Side-chain edits in a minibinder against a DUF1798 family protein

The target is a DUF1798 family protein from Bacillaceae.

Target sequence: MEKYSDVMKQSSALLETVDEGLQHMQTLLKHGKYEATISLFEDIVQAFSTIEKSVLNLPEELLTDDIQSLTGKVRNALDSVVDAYEANRYGSVRELLQFTLLPVYRKWAKELNRTFTLYVVS

Starting binder sequence: MSEVEKKFEELLEKHGPKTLEEVIKLFEEAVEASDSPLLKRKARKKLEPVKKLVEDGIIEDVDVLIKFLGLVLAIVSAQVEKAEEEAAAQ

Backbone model:
Amino acid sequence: MEKYSDVMKQSSALLETVDEGLQHMQTLLKHGKYEATISLFEDIVQAFSTIEKSVLNLPEELLTDDIQSLTGKVRNALDSVVDAYEANRYGSVRELLQFTLLPVYRKWAKELNRTFTLYVVS
Amino acid sequence: MSEVEKKFEELLEKHGPKTLEEVIKLFEEAVEASDSPLLKRKARKKLEPVKKLVEDGIIEDVDVLIKFLGLVLAIVSAQVEKAEEEAAAQ
Repeated sequence: MEKYSDVMKQSSALLETVDEGLQHMQTLLKHGKYEATISLFEDIVQAFSTIEKSVLNLPEELLTDDIQSLTGKVRNALDSVVDAYEANRYGSVRELLQFTLLPVYRKWAKELNRTFTLYVVS
Repeated sequence: MSEVEKKFEELLEKHGPKTLEEVIKLFEEAVEASDSPLLKRKARKKLEPVKKLVEDGIIEDVDVLIKFLGLVLAIVSAQVEKAEEEAAAQ
């Protein structure tokens, strides 16, 4: 019980860190600093994967269909951003971040945090 | 790229760390070299959950940890720069 509570707490803090990273990426894109976002995005993808791995160490009942569906949607959004970078379409990267990646990431993070809260309270 | 980010990269290149503990020590060294108390406080706070993931075995790879700590420095530097700009405008 204490081990899972600690992992949930640290995962929640990392969810906030990734959100802040996405916001920083958005600011850089707005100011035309496109090359700086490539390395930042790679770090964000790795951080997402680390959080995903952390969640998989939790009891399987926490891995609801909703969380799995949202995880897939975040992956698809990340892939779309990669495709836009590979095409050198930085306007598309900015639009994908604002209208696709950030909204779906925030849904995923909210659902994880909600699930963590219910588990700790129950 | 901020001064603290450049410092961390310099330490990584100079020392070629092979363990997670060595990476954390170099991150702390880069942070403590900063003249900004706000940067030090924010970076220390964000380091704590990363250290726990290392302790719990969730972060096992030196390259993964380096990327995560690089992300932390990028975020903290941006937040400190914004806070300093707002203070100067008053």

Every structure and binding outcome described here comes from a structure prediction model, and none has been measured.

What happens if the binder takes E48→S in helix 3 together with A78→L in helix 4? In the starting design, which is the current lead, E48 only grazes target Q10, while A78 rests against target H24.

Result: Predicted affinity is far lower, and the variant cannot be placed on the target with confidence. Leucine may be too bulky beside target H24, but with both edits made at once, neither can be blamed alone.

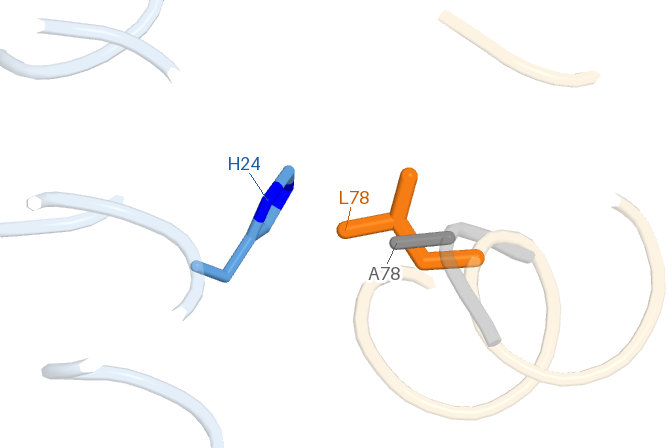
A78→L beside target H24, with the old side chain in gray, the new one in orange and target residues in blue. Each close-up shows one of several predicted models, with close polar atoms joined by dashes; the text follows the consensus of the predictions, so the two can differ.

Binder I75, in helix 4, lies against target T17, E20 and G21. How does I75→H fare?

Result: The predicted effect is strongly negative, and no reliable bound arrangement emerges. Target G21 has no side chain, so the binder meets the helix backbone here, and a rigid, polar ring probably fits that surface poorly.

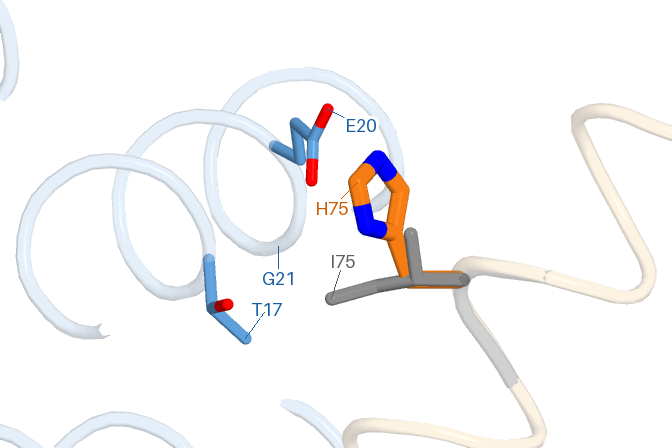
I75→H near target T17, E20 and G21, with the variant overlaid on the earlier design's pose.

In helix 3, binder P49 nestles among target Q10, A13 and L14. What does P49→T do?

Result: Predicted affinity is much lower. Threonine still meets target Q10 and A13 but not L14, and in the binder's loop, I58 loses target S54 and I59 loses target T50. These distant losses suggest that proline's compact ring helps set how the whole binder sits.

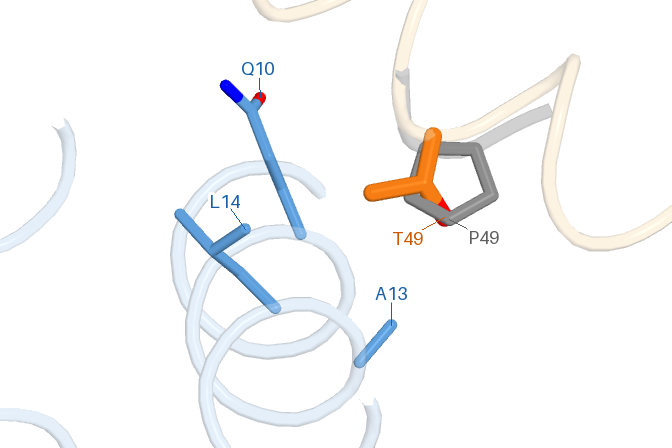
P49→T among target Q10, A13 and L14.

Suppose the same proline is edited as P49→S, along with V64→Q in helix 4, where the valine touches target Q46. What do these polar side chains bring?

Result: A large negative effect is predicted. Binder S49 forms a hydrogen bond to target Q10 and binder Q64 forms one to target T50, while binder F68 loses its contact with T50. New hydrogen bonds need not pay for altered packing. Given the threonine variant, losing proline is a plausible cause, though it is not isolated here.

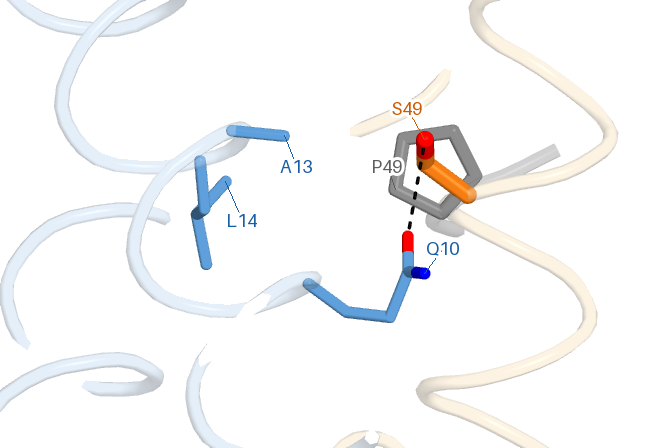
P49→S with target Q10, A13 and L14.

What about P49→N, at that same site by target Q10, A13 and L14, paired with A74→S? Binder A74, in helix 4, just brushes target H24 and L40.

Result: The variant has far lower predicted affinity and no dependable placement. Both edits put polar groups where small nonpolar ones stood, and either could be costly to bury without a partner.

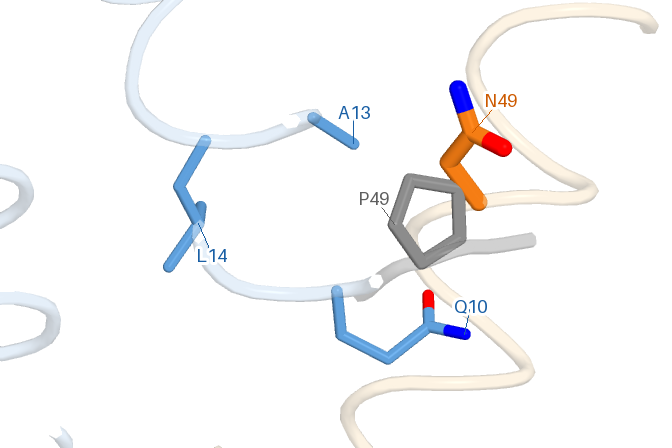
P49→N next to target Q10, A13 and L14.

Binder E48 makes only glancing contact with target Q10. What follows when E48→N removes its charge?

Result: Predicted affinity is essentially unchanged, and the current lead stays. Asparagine touches target Q10 just as lightly, which suggests that the interface depends little on this side chain.

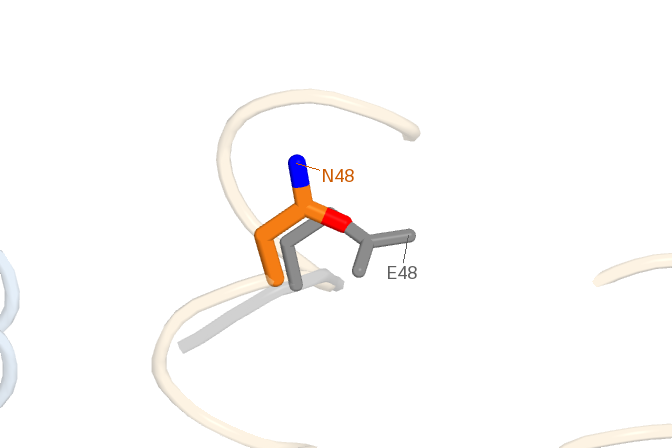
E48→N on the binder, with no target residue near enough to be drawn.

Binder A74 likewise has only faint contact, with target H24 and L40. How does A74→G, which deletes its methyl group, compare with the current lead?

Result: The predicted effect is negative. Glycine keeps a trace of contact with target H24 and none with L40. The methyl may fill a little useful space, or glycine's flexibility may loosen helix 4.

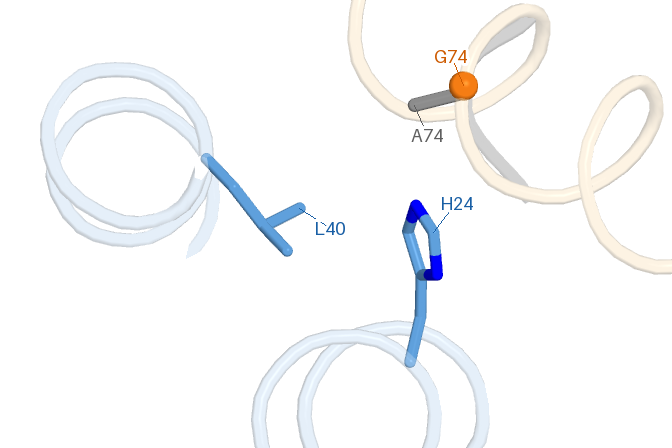
A74→G beside target H24 and L40.

In helix 4, binder K67 leans on target Q46, and binder I75 covers target T17, E20 and G21. What comes of making K67→D and I75→K together?

Result: Predicted affinity falls a long way, with no trustworthy complex to inspect. Lysine at 75, like histidine, may be too large and polar for the site. Aspartate at 67 also brings negative charge toward a helix bearing target E42 and D43, so either edit could be responsible.

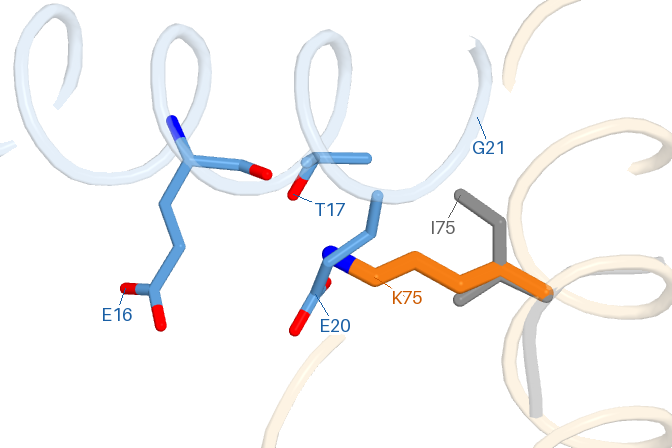
I75→K near target E16, T17, E20 and G21, with the variant superimposed on the earlier design's pose.

How does a long, positively charged side chain behave where binder P49 meets target Q10, A13 and L14? The edit is P49→K.

Result: The predicted effect is heavily negative, and the binder's position becomes uncertain. Variants with threonine, serine, asparagine and lysine here all fare badly, consistent with a site that suits proline's small nonpolar ring or the backbone shape it imposes.

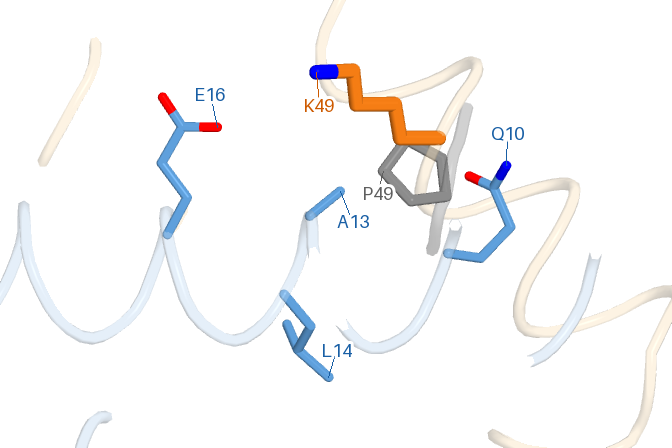
P49→K with target Q10, A13, L14 and E16.

In the binder's loop, I58 contacts target V7 and S54 and makes a backbone hydrogen bond to target K53, which binder E60 scarcely reaches. What if both become aromatic, through I58→Y and E60→Y?

Result: Predicted affinity is lower. Binder Y58 keeps target V7 and S54 and adds N57, but the hydrogen bond is gone, and binder Y60 finds no lasting contact. Elsewhere, binder L53 gains target Q10. The rings may shift the loop away from target K53, though their separate roles are unknown.

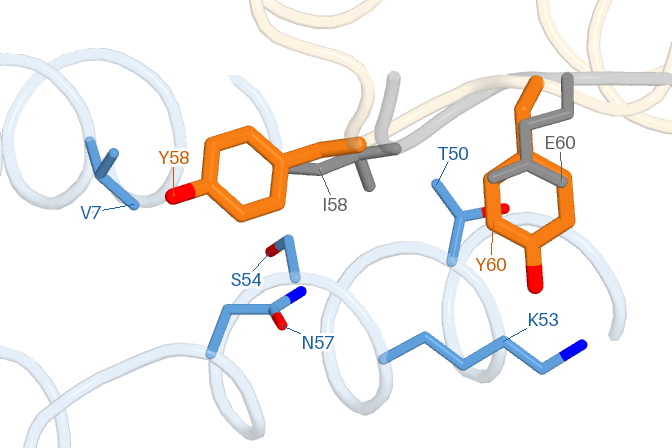
I58→Y and E60→Y with target V7, T50, K53, S54 and N57.

Binder K46, in helix 3, forms a salt bridge with target E20. What is the effect of K46→N?

Result: It is predicted to be negative and large, and the variant settles into no convincing pose. Asparagine is shorter and neutral, so the likely cause is the loss of a positive charge that can reach target E20.

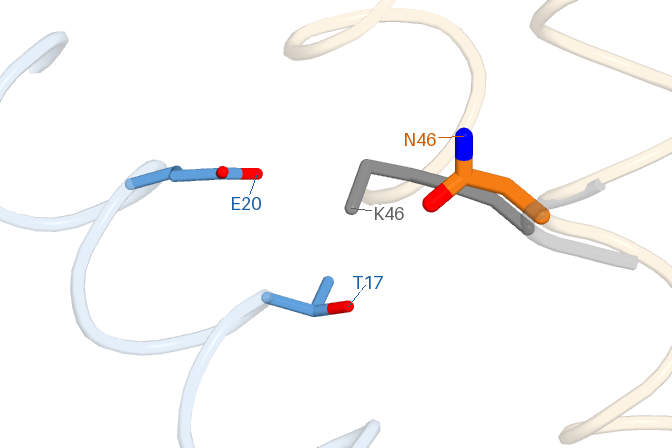
K46→N beside target T17 and E20.

Target E20 also accepts a hydrogen bond from binder Q79, in helix 4. Where does Q79→Y leave the design?

Result: It has lower predicted affinity than the current lead. Tyrosine makes no consistent contact with the target. Its hydroxyl can donate a hydrogen bond, but the stiff ring probably cannot put it where glutamine's flexible amide goes.

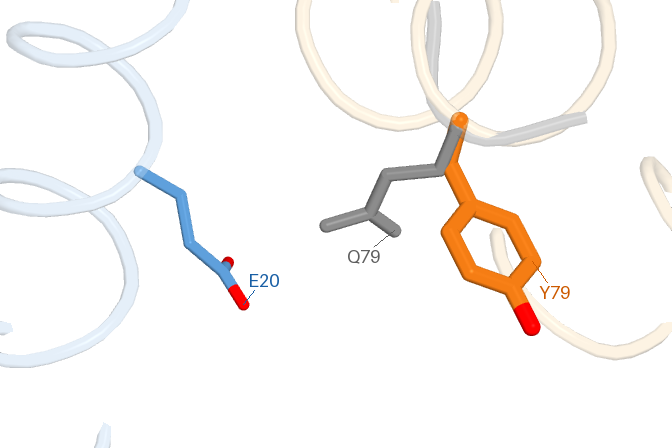
Q79→Y near target E20.

Binder L71, in the middle of helix 4, presses against target D43 and I44. What happens when L71→A shortens it?

Result: Predicted affinity is sharply lower, and no well-defined complex is found. Leucine seems to fill space between the target's helices that a lone methyl group would leave empty.

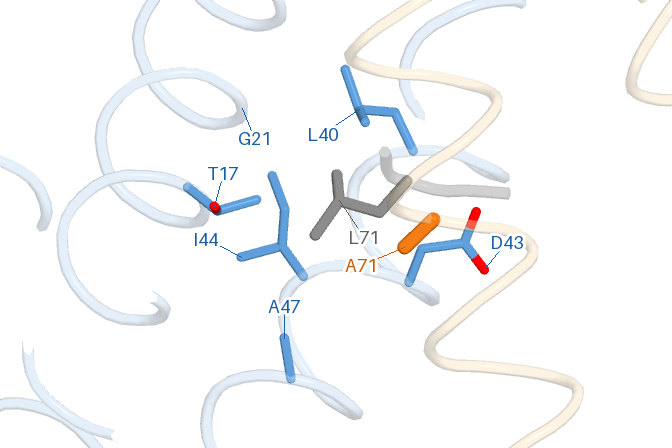
L71→A amid target T17, G21, L40, D43, I44 and A47.

One turn along, binder I75 sits on target T17, E20 and G21. What happens when I75→V trims it by one carbon?

Result: Predicted affinity is far higher, and this variant becomes the current lead. Valine itself contacts only target E20, but binder L71 now reaches target T17. A smaller nonpolar side chain probably lets helix 4 settle closer, which would also fit the poor showing of the histidine and lysine variants.

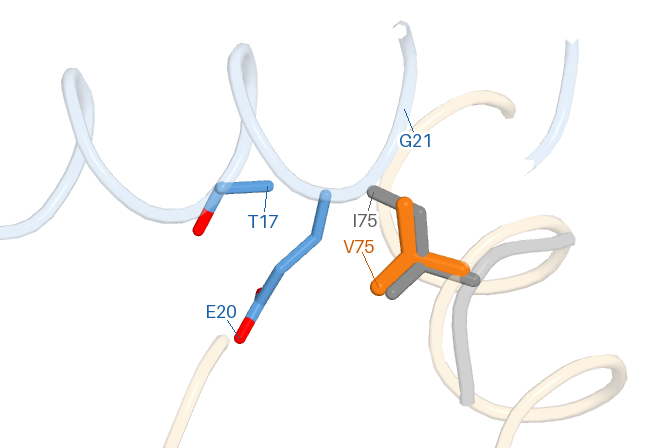
I75→V with target T17, E20 and G21.

With V75 carried forward in the binder, what do K52→R and A78→I do? Binder K52, in helix 3, lies along target Q10, and binder A78 touches target H24.

Result: The predicted effect is strongly negative, so the current lead stands. Binder R52 keeps target Q10 and adds a salt bridge to target D6, while binder I78 still meets target H24. These contacts do not explain the drop. Both variants that enlarge position 78 do badly, which hints at crowding, but each carries another edit.

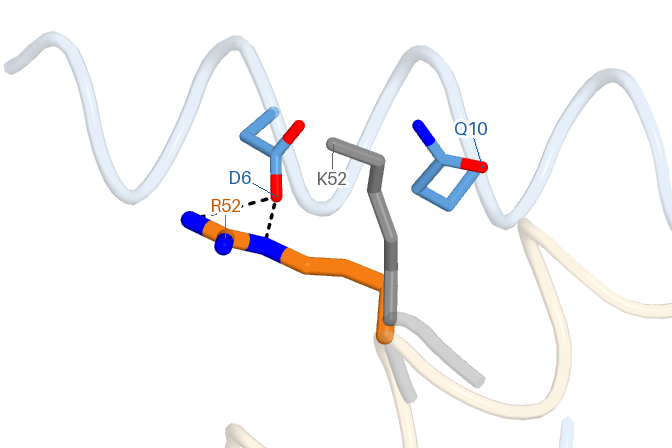
K52→R beside target D6 and Q10.

Binder L53, in helix 3, contacts target L14, and binder E60, in the loop, skims target K53. How does the pair L53→E and E60→K turn out?

Result: Predicted affinity is much lower, with no credible docked arrangement. Glutamate would set a charge against the nonpolar target L14, and the new lysine could be repelled by target K53. Either or both may account for the loss.

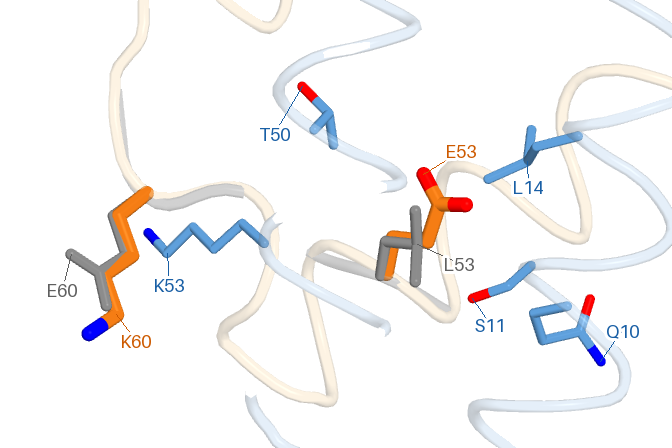
L53→E and E60→K near target Q10, S11, L14, T50 and K53, with the variant overlaid on the earlier design's pose.

Binder V64, early in helix 4, rests on target Q46. What does a negative charge do there, with V64→E?

Result: The predicted effect is positive, and E64 joins V75 in the current lead. Glutamate retains the contact with target Q46 and adds a hydrogen bond to target T50 and a salt bridge with target K53. Binder I58 also picks up target V7. The charge probably helps because it has matching partners. Glutamine at 64 reaches target T50 too, but that variant also lacks binder P49, so it offers no clean comparison.

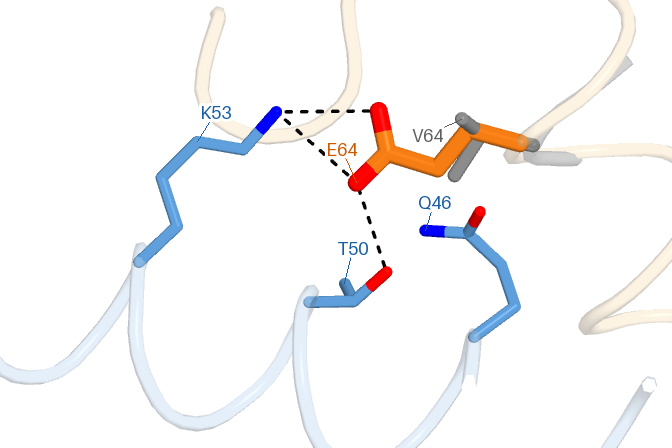
V64→E with target Q46, T50 and K53.

In the current lead, binder D56 in helix 3 hardly reaches target V7, while binder F68 in helix 4 lies against target L14 and A47. What do D56→L and F68→V do together?

Result: Predicted affinity is higher, and both edits are kept. Binder L56 lies against target D6 and V7, whereas binder V68 only grazes target L14, Q46, A47 and T50. Binder P49 and L53 both lose target L14, L53 gains target Q10, and binder I58 stops packing against target K53 while keeping its backbone hydrogen bond. Leucine may help by replacing a negative charge near target D6 with nonpolar surface. The valine could be helping too, or could be a cost that leucine outweighs.

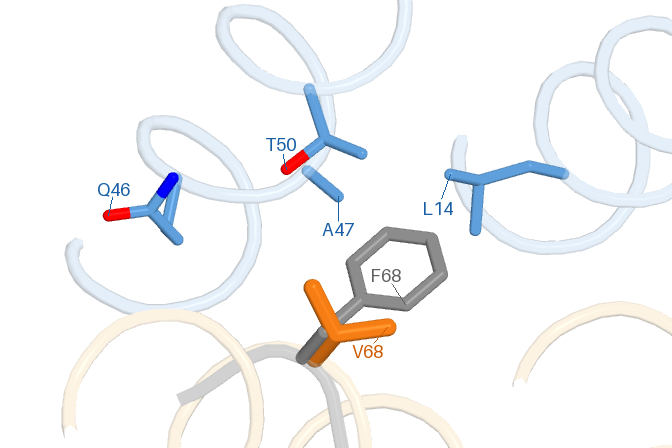
F68→V among target L14, Q46, A47 and T50.

The best design of the series therefore carries D56→L, V64→E, F68→V and I75→V. Its predicted affinity is far higher than that of the start, and its interface is modelled with confidence.

Final binder sequence: MSEVEKKFEELLEKHGPKTLEEVIKLFEEAVEASDSPLLKRKARKKLEPVKKLVELGIIEDVDELIKVLGLVLAVVSAQVEKAEEEAAAQ

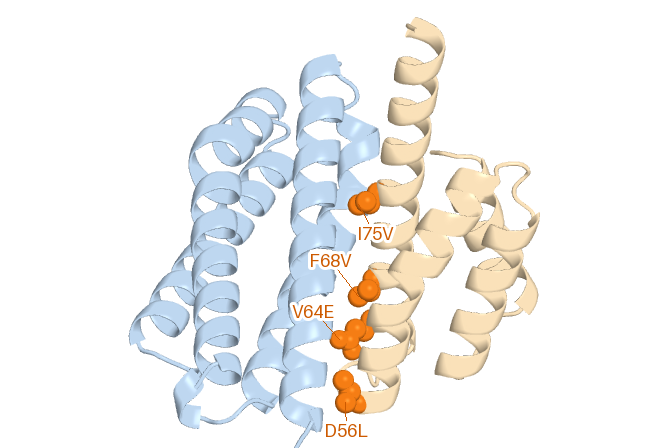
The whole final complex, with the target in pale blue, the binder in pale orange and the side chains that differ from the start as orange spheres.

What, then, does this target want from a binder? The predictions favor well-matched polar partners in two places. Target E20 takes a salt bridge from binder K46, which in the final design also hydrogen bonds to target T17, and a hydrogen bond from binder Q79. Target T50 and K53 suit a glutamate at binder position 64, supported by the binder's loop, where I58 bonds through the backbone to K53 and I59 touches T50.

For packing, the predictions favor nonpolar side chains of a particular size: on the binder, proline at 49 against target Q10 and A13, leucine at 71 against target T17 and V18 in the final complex, alanine rather than glycine at 74, and a compact valine at 75. Leucine at 56, by target D6 and V7, and valine at 68 are supported only as a pair.

The predictions argue against replacing binder P49 with a polar residue, cutting L71 down to alanine, putting a large polar side chain at 75, or giving up either partner of target E20. Bulk at binder position 78, charge at 53 and aromatic rings in the loop are also suspect, though those edits appear only in combination. Throughout, the predictions seem to reward the fit of the whole interface more than any added contact.